Designing a nanobody against a Flavobacterium plasmid stabilization protein

The target is a plasmid stabilization protein from Flavobacterium, or possibly one domain of it. The site combines a helical surface, rich in aromatic and charged side chains, with neighboring strands and loops.

Target sequence: MGLKIYWTDSAKIEVKSIYVFFKRETSAVVAKKFIKEITDQVKLLIDQPYLGKVDQQLIGSSREFRHLIYGNYKIIYWLNIDNDQVEIWDVFDCRQEPLKIKRTK

The binder is a nanobody, numbered sequentially along its chain rather than by an antibody scheme.

Starting sequence: QVQLVESGGGLVQAGGTLKLSCAASGSTFGIKIMAWYRQAPGKQRELVASILSDVLTIYADSVKGRFTISKDNAENTLYLRMNSLKPEDTAVYYCKASSLYRGISSEYWGQGTQVTVSS

Here is the predicted structure of the unmutated complex.
Amino acid sequence: MGLKIYWTDSAKIEVKSIYVFFKRETSAVVAKKFIKEITDQVKLLIDQPYLGKVDQQLIGSSREFRHLIYGNYKIIYWLNIDNDQVEIWDVFDCRQEPLKIKRTK
Amino acid sequence: QVQLVESGGGLVQAGGTLKLSCAASGSTFGIKIMAWYRQAPGKQRELVASILSDVLTIYADSVKGRFTISKDNAENTLYLRMNSLKPEDTAVYYCKASSLYRGISSEYWGQGTQVTVSS
Repeated sequence: MGLKIYWTDSAKIEVKSIYVFFKRETSAVVAKKFIKEITDQVKLLIDQPYLGKVDQQLIGSSREFRHLIYGNYKIIYWLNIDNDQVEIWDVFDCRQEPLKIKRTK
Repeated sequence: QVQLVESGGGLVQAGGTLKLSCAASGSTFGIKIMAWYRQAPGKQRELVASILSDVLTIYADSVKGRFTISKDNAENTLYLRMNSLKPEDTAVYYCKASSLYRGISSEYWGQGTQVTVSS
């Protein structure tokens, strides 16, 4: 597949927030390792774009969002197949803020 | 508000095994990191092992291959299985939880459990 990963500005901000927290509580080396684990999950979507499940909490939005899970984090994505893109829309702790991802516009 | 209670410490011969437990109660939803620290007499408290977001485990070099950190999410209990114990592992072992909720971070510590490894 010729799919390309695209990160929304919102998703980039969330990943940075995760990095800052883990760096503060552990170290830069450990925080970078955790972020690499998240980005490696996303890279699987290049060859397996349907790997994630349809997100039931986002049913009714203008896009059919899917998610991957890494630890307690949910990675929200949308398959823009017509433009050969996998768009990463959010990364968040699914046990704390299940409705945070209502930003669809 | 998180409360942490450690248990499972005691006296053991060198080469022996212990399993420490840390029961977490209260508002545990915000916990992102759980860890074991230890403090030997006259020394600074040091990280032994941590688990980030219930998936990524990190170990101090001095315990790699001998200690295993794990968590039972159904019981909100953190474990440390300690094999091949050495006298230098003698310390008070502390459970720590690090939380983040709506941009506010907090840390919580248990009271500690004594581990003594005799030669």

The target's helices contribute Phe21, Phe22, Arg24, Glu25, Thr26, Val30, Lys33, Phe34 and Glu37 to the site. Its strands supply Tyr70, Tyr73 and Asp93, and its loops Gly71, Asn72, Arg95 and Gln96.

Every structure and outcome here is a computed prediction, untested by experiment. Each step mutates the incumbent, the best design so far, and is judged against it. Mutated residues always belong to the binder, and the partners they contact belong to the target.

Step 1. True or false: Asp54Gln, in CDR2, would boost the binder's affinity for the target. Prediction: false; affinity goes down, and the starting design remains the incumbent. Asp54 hydrogen-bonds to the target's Asn72 and forms a salt bridge with Arg95. Glutamine keeps the hydrogen bond and adds packing against Asn72, but it is neutral. The lost salt bridge is the likely cost.

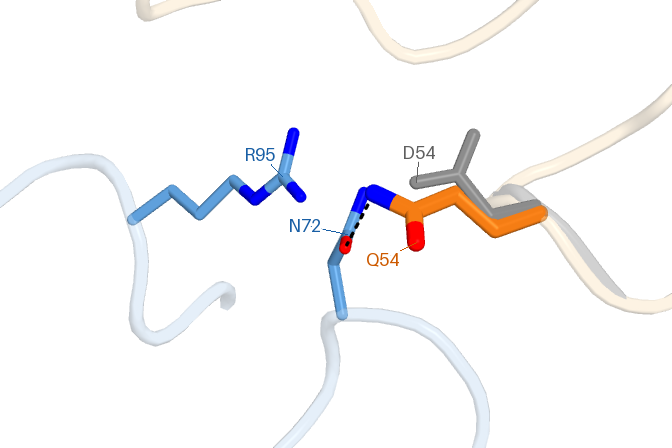
Asp54Gln near Asn72 and Arg95, with the old side chain in gray, the new one in orange and the target's residues in blue. In every panel, a dashed line is a polar contact in that particular model; the discussion ignores those that don't recur across predictions.

Step 2. Do Ile33Met in CDR1 and Asp54Val in CDR2 together reduce binding? Prediction: yes, they reduce it sharply, and both are discarded. Ile33 rests against the target's Phe21, Phe22 and Glu25, while Asp54 holds Asn72 and Arg95. The variant cannot be placed on the target with confidence. Valine's side chain can make neither of aspartate's polar contacts, but the two mutations cannot be judged separately here.

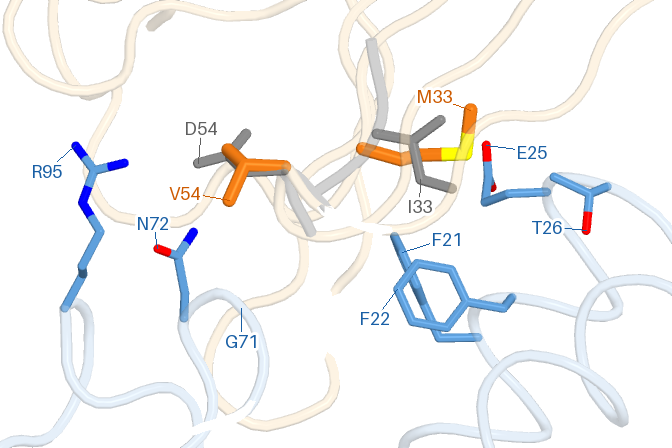
Ile33Met and Asp54Val, with the target's Phe21, Phe22, Glu25, Asn72 and Arg95.

Step 3. Assuming a variant with Leu56Tyr in CDR2 and Ser98Tyr in CDR3 were built, would it beat the incumbent at binding? Prediction: probably not; it would fall far short. Leu56 lies against the target's Lys33 and Phe34, and Ser98 touches and hydrogen-bonds to Glu25. With both tyrosines, no reliable binding arrangement emerges. Either large ring might crowd the interface, and neither is kept.

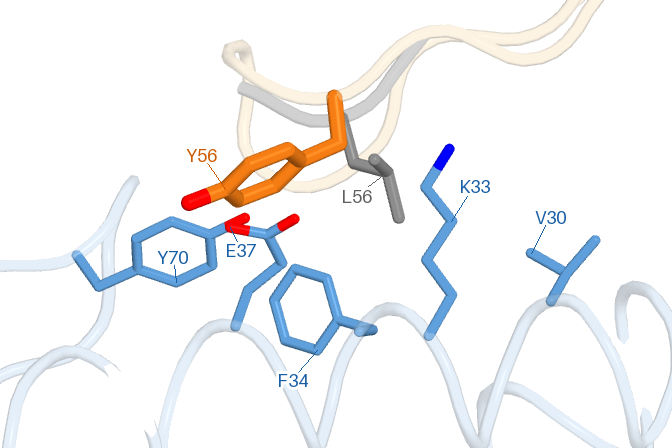
Leu56Tyr near the target's Val30, Lys33 and Phe34, with the variant laid onto the earlier design's pose.

Step 4. In which direction does Ser98Thr, in CDR3, push binding? Prediction: upward, and this variant becomes the incumbent. Serine both packs against the target's Glu25 and hydrogen-bonds to it, whereas threonine retains only the packing. The contacts therefore do not explain the gain. The added methyl group may improve the local fit or steady the base of the loop.

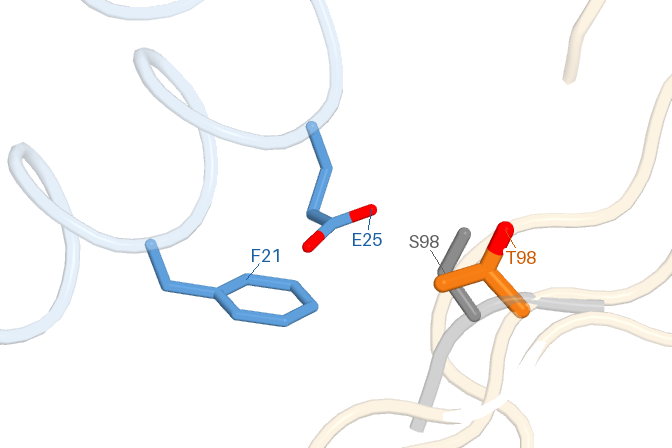
Ser98Thr beside the target's Phe21 and Glu25.

Step 5. Does Ile33Leu, in CDR1, improve complementarity at the interface? Prediction: no, binding worsens, so isoleucine stays. Ile33 reaches the target's Phe21, Phe22 and Glu25, but leucine keeps only Glu25. These side chains are equal in size and differ in where they branch, which suggests that meeting the two aromatic rings takes a particular shape as well as hydrophobicity.

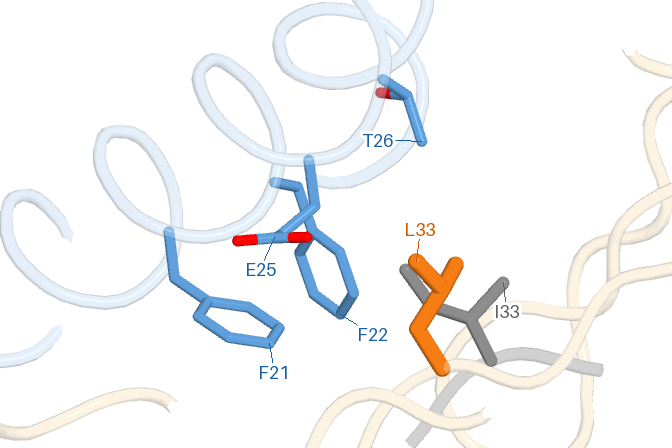
Ile33Leu among the target's Phe21, Phe22, Glu25 and Thr26.

Step 6. True or false: Leu52Ile in CDR2 with Arg102Pro in CDR3 would boost affinity. Prediction: false; affinity drops steeply, and the incumbent stands. Leu52 sits against the target's Phe22, Val30 and Phe34, and Arg102 forms a salt bridge with Glu97. The variant finds no dependable position on the target. Isoleucine reshapes a hydrophobic contact, while proline removes a charge and restricts the backbone; either could be responsible.

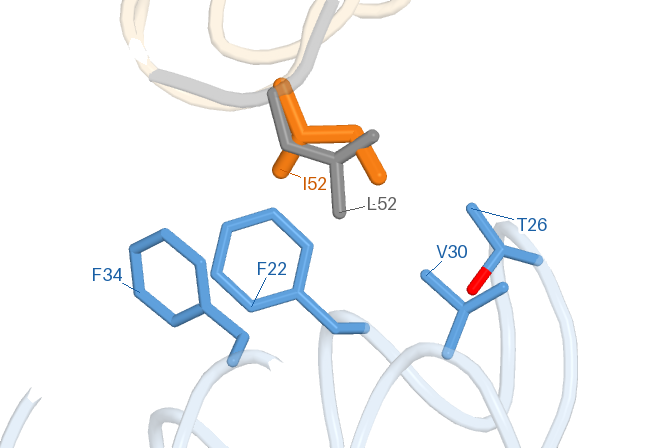
Leu52Ile among the target's Phe22, Thr26, Val30 and Phe34.

Step 7. Do Phe29Met and Ile33Met, both in CDR1, reduce binding? Prediction: yes, they reduce it, and neither is carried forward. Met29 packs against the target's Arg95, which phenylalanine only grazes, and the binder's Leu100 gains a backbone hydrogen bond to Gln96. Met33, however, trades Phe21, Phe22 and Glu25 for Thr26. Losing the aromatic contacts echoes step 5, though this pair does not isolate the cause.

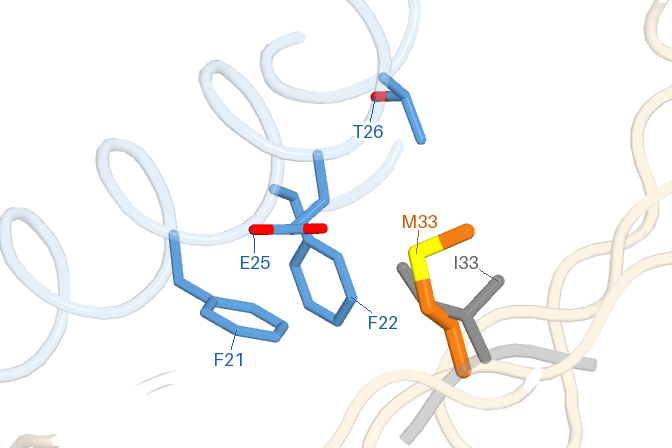
Ile33Met with the target's Phe21, Phe22, Glu25 and Thr26.

Step 8. Assuming the Phe29Thr variant were built, would it beat the incumbent at binding? Prediction: most likely, yes, and it takes over as incumbent. In place of phenylalanine's glancing contact, Thr29 makes a backbone hydrogen bond to the target's Arg95. The backbone bond from the binder's Leu100 to Gln96 also appears again. Since these involve the main chain, the smaller residue may help by letting CDR1 settle against the target's loop.

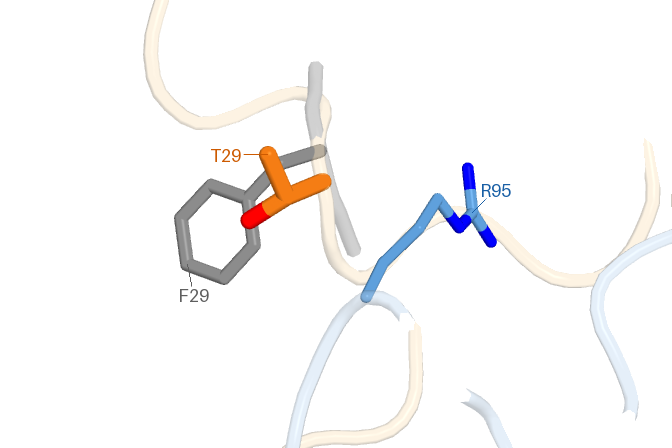
Phe29Thr beside the target's Arg95.

Step 9. In which direction do Lys32Ile in CDR1 and Ile58Val in CDR2 push binding? Prediction: nowhere; it stays about level, and the incumbent is retained. Lys32 packs against the target's Phe21 and Asp93, forms a salt bridge with Asp93 and hydrogen-bonds to Tyr73. Ile32 instead lies against Phe21, Phe22 and Tyr73, while Val58 preserves the contact with Val30. Elsewhere, the binder's Leu52 picks up Thr26 and its Ser105 loses a hydrogen bond to Glu25. New packing may offset the lost polar contacts.

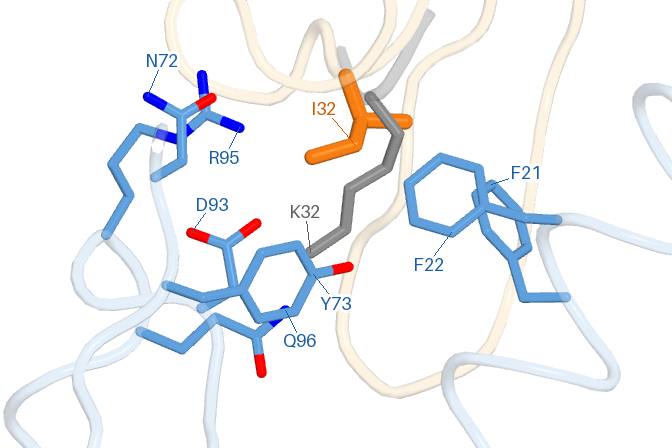
Lys32Ile near the target's Phe21, Phe22, Tyr73 and Asp93.

Step 10. Does Leu52Thr, in CDR2, improve complementarity at the interface? Prediction: no, binding worsens greatly, so leucine stays. Leu52 nestles among the target's Phe22, Val30 and Phe34, and with threonine the complex no longer takes a trustworthy shape. A shorter, polar side chain probably leaves this hydrophobic patch poorly filled. Unlike step 6, this step pins the loss on position 52 alone.

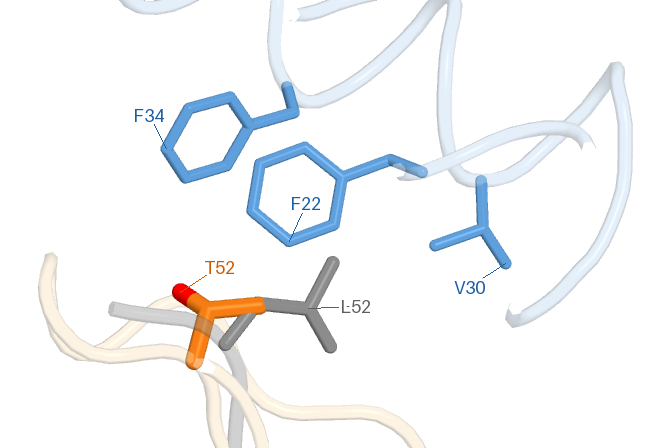
Leu52Thr near the target's Phe22, Val30 and Phe34, with the variant laid onto the earlier design's pose.

Step 11. True or false: Ile31Val, in CDR1, would boost affinity. Prediction: false; affinity stays about level, and the mutation is not adopted. Ile31 hydrogen-bonds to the target's Arg95 through its backbone, whereas Val31 makes no lasting contact. The binder's Lys32 also stops packing against Asp93. Neither contact seems essential in this setting.

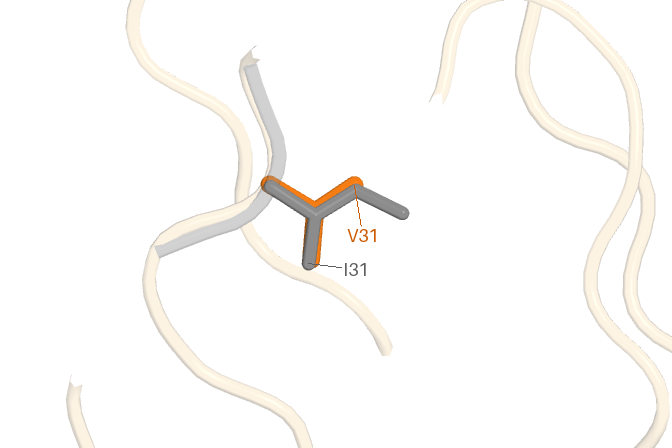
Ile31Val, with no target residue close enough to be drawn.

Step 12. Do Thr29Gln in CDR1 and Asp54Leu in CDR2 reduce binding? Prediction: yes, they reduce it, and both are set aside. Gln29 only brushes the target's Arg95, giving up threonine's backbone hydrogen bond. Leu54 packs against Asn72 where aspartate makes a hydrogen bond, and the binder's Lys32 loses its packing with Asp93. Both mutated positions surrender a polar contact, so either may account for the decline.

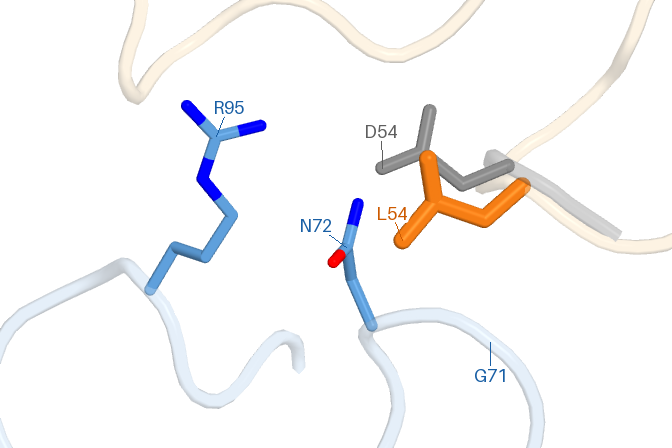
Asp54Leu beside the target's Gly71, Asn72 and Arg95.

Step 13. Assuming the Ser105Leu variant were built, would it beat the incumbent at binding? Prediction: probably not; it would trail by a wide margin and is dropped. Ser105, in CDR3, hydrogen-bonds to the target's Glu25, while leucine presses a nonpolar group against that acid. The binder's Glu107 also comes close to Glu25, pairing like charges, and its Lys32 stops packing against Asp93. Leucine's bulk may be disturbing the loop in a polar spot.

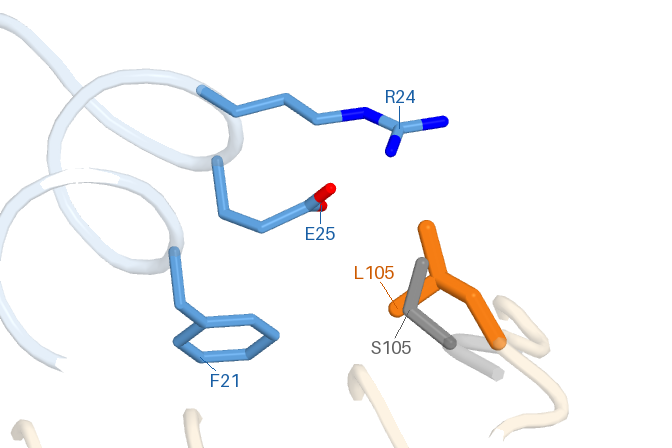
Ser105Leu near the target's Phe21, Arg24 and Glu25.

Step 14. In which direction does Leu100Val, in CDR3, push binding? Prediction: nowhere; it stays roughly put, and the incumbent keeps leucine. Both side chains rest on the target's Phe21, although the valine variant lacks the backbone hydrogen bond to Gln96. A smaller hydrophobic residue apparently suffices here, and that bond seems dispensable.

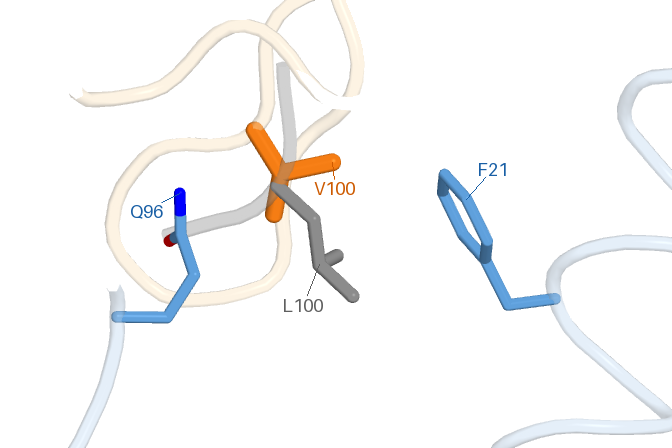
Leu100Val with the target's Phe21 and Gln96.

Step 15. Does Ile33Val, in CDR1, improve complementarity at the interface? Prediction: no, binding becomes much worse, and isoleucine again stays. Valine, one carbon smaller, still reaches the target's Phe22 but loses Phe21 and Glu25. The binder's Glu107 also moves near the like-charged Glu25. Taken with leucine and methionine, this suggests that the position needs both the reach and the branching of isoleucine.

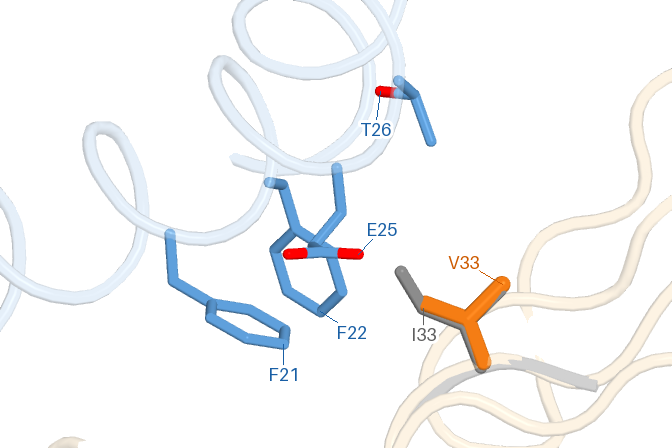
Ile33Val among the target's Phe21, Phe22, Glu25 and Thr26.

Step 16. True or false: Thr57Lys in CDR2 with Glu107His in CDR3 would boost affinity. Prediction: true, affinity goes up, and both mutations enter the incumbent. Position 57 has no stable contact with the target before or after. Glu107 has none in the previous incumbent either, but His107 hydrogen-bonds to the target's Glu25. Replacing a potentially repelling acid with a hydrogen-bond donor is a plausible explanation, although a contribution from Lys57 cannot be excluded.

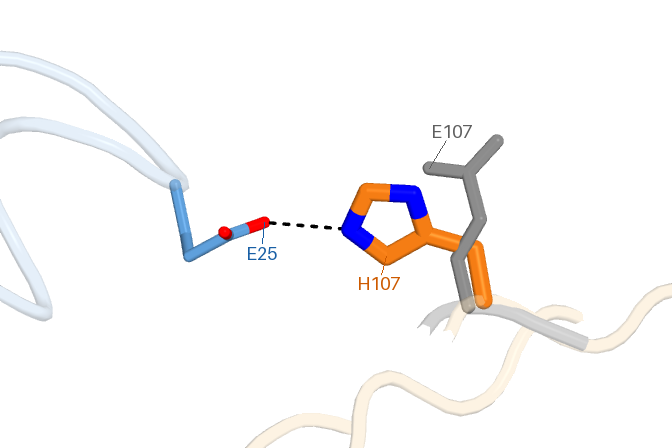
Glu107His beside the target's Glu25.

Step 17. Does Ser105Ala, in CDR3, reduce binding? Prediction: no, binding holds about steady, and serine is retained. Ser105 now hydrogen-bonds to the target's Arg24 and Glu25, whereas alanine only skims those residues and Phe21. The hydroxyl thus appears optional, at least with His107 present. Leucine's trouble in step 13 may have more to do with size than with the missing hydrogen bond.

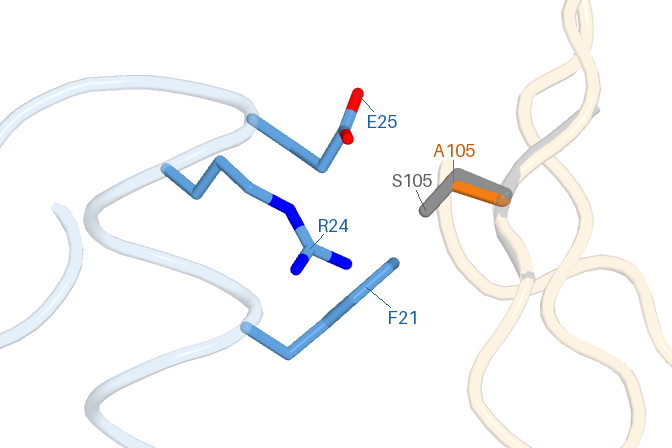
Ser105Ala near the target's Phe21, Arg24 and Glu25.

Step 18. Assuming the Ser53Val variant were built, would it beat the incumbent at binding? Prediction: probably not; it would fall well behind, so serine stays. Ser53, in CDR2, packs against the target's Phe34 and Tyr73 and hydrogen-bonds to the backbone of Asn72 through both its hydroxyl and its own backbone. Valine keeps the packing but loses that bonding, and the binder's Leu52 loses Phe34. A branched, nonpolar side chain probably forces the loop out of its close fit.

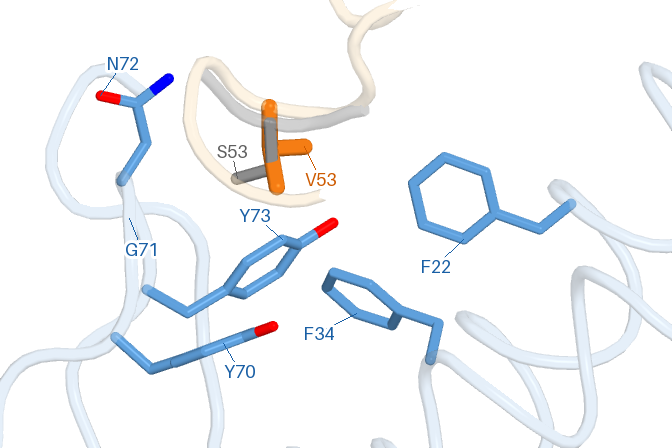
Ser53Val among the target's Phe34, Asn72 and Tyr73.

Step 19. In which direction does Asp54Asn, in CDR2, push binding? Prediction: downward, leaving the incumbent in place. Asparagine is nearly the same shape as aspartate and preserves the hydrogen bond to the target's Asn72, but the salt bridge with Arg95 disappears. Together with glutamine in step 1, this points to the negative charge as what matters.

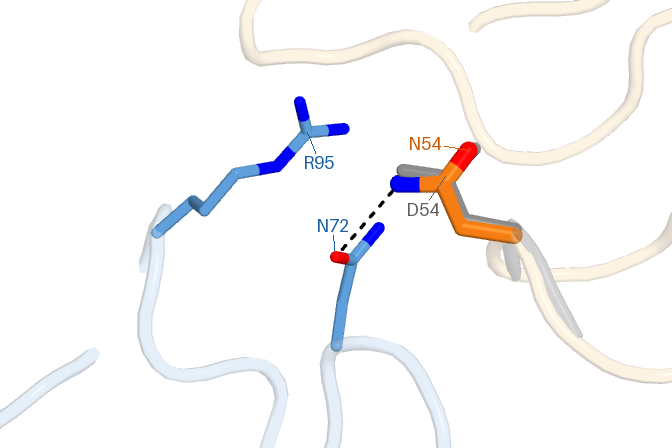
Asp54Asn beside the target's Asn72 and Arg95.

The best design overall is the incumbent from step 16, carrying Phe29Thr, Thr57Lys, Ser98Thr and Glu107His. It is predicted to bind far better than the starting design, and its interface is modelled with confidence.

Final sequence: QVQLVESGGGLVQAGGTLKLSCAASGSTTGIKIMAWYRQAPGKQRELVASILSDVLKIYADSVKGRFTISKDNAENTLYLRMNSLKPEDTAVYYCKATSLYRGISSHYWGQGTQVTVSS

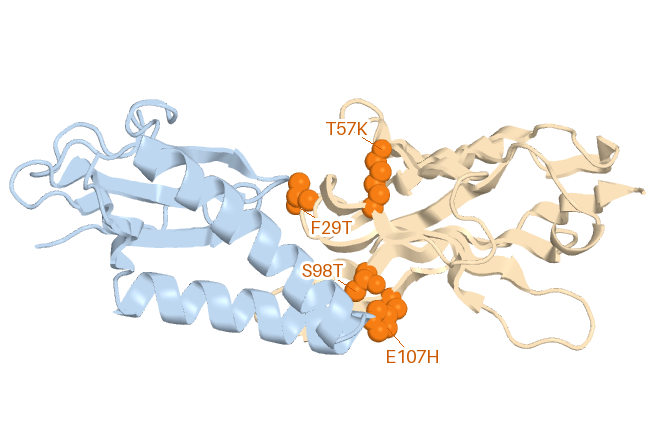
The whole final complex, with the target in pale blue, the binder in pale orange and the side chains that differ from the start as orange spheres.

So what does this target want from a binder? The predictions favor closely fitted aliphatic side chains on its helical surface: the binder's Ile33 against Phe21 and Phe22, and its Leu52 against Phe22, Val30 and Phe34. The binder's Val55, Leu56, Ile58 and Leu100 extend the packing, and valine also serves at 100. Facing the target's loops, the predictions favor a small hydrogen-bonding serine at binder position 53 for Asn72, and a negatively charged aspartate at 54 for Asn72 and Arg95. The binder's Lys32 pairs with Asp93, though a variant with isoleucine there fares about as well. Threonine is preferred to phenylalanine at 29, even though it has no steady contact in the final model.

Around the target's Glu25, the predictions favor threonine at binder position 98, a small residue at 105 and probably histidine at 107, which was tried only alongside Lys57. They argue against reshaping Ile33, putting a short polar residue at 52 or a branched nonpolar one at 53, neutralizing Asp54, and bringing nonpolar bulk at 105 or a negative charge up against Glu25.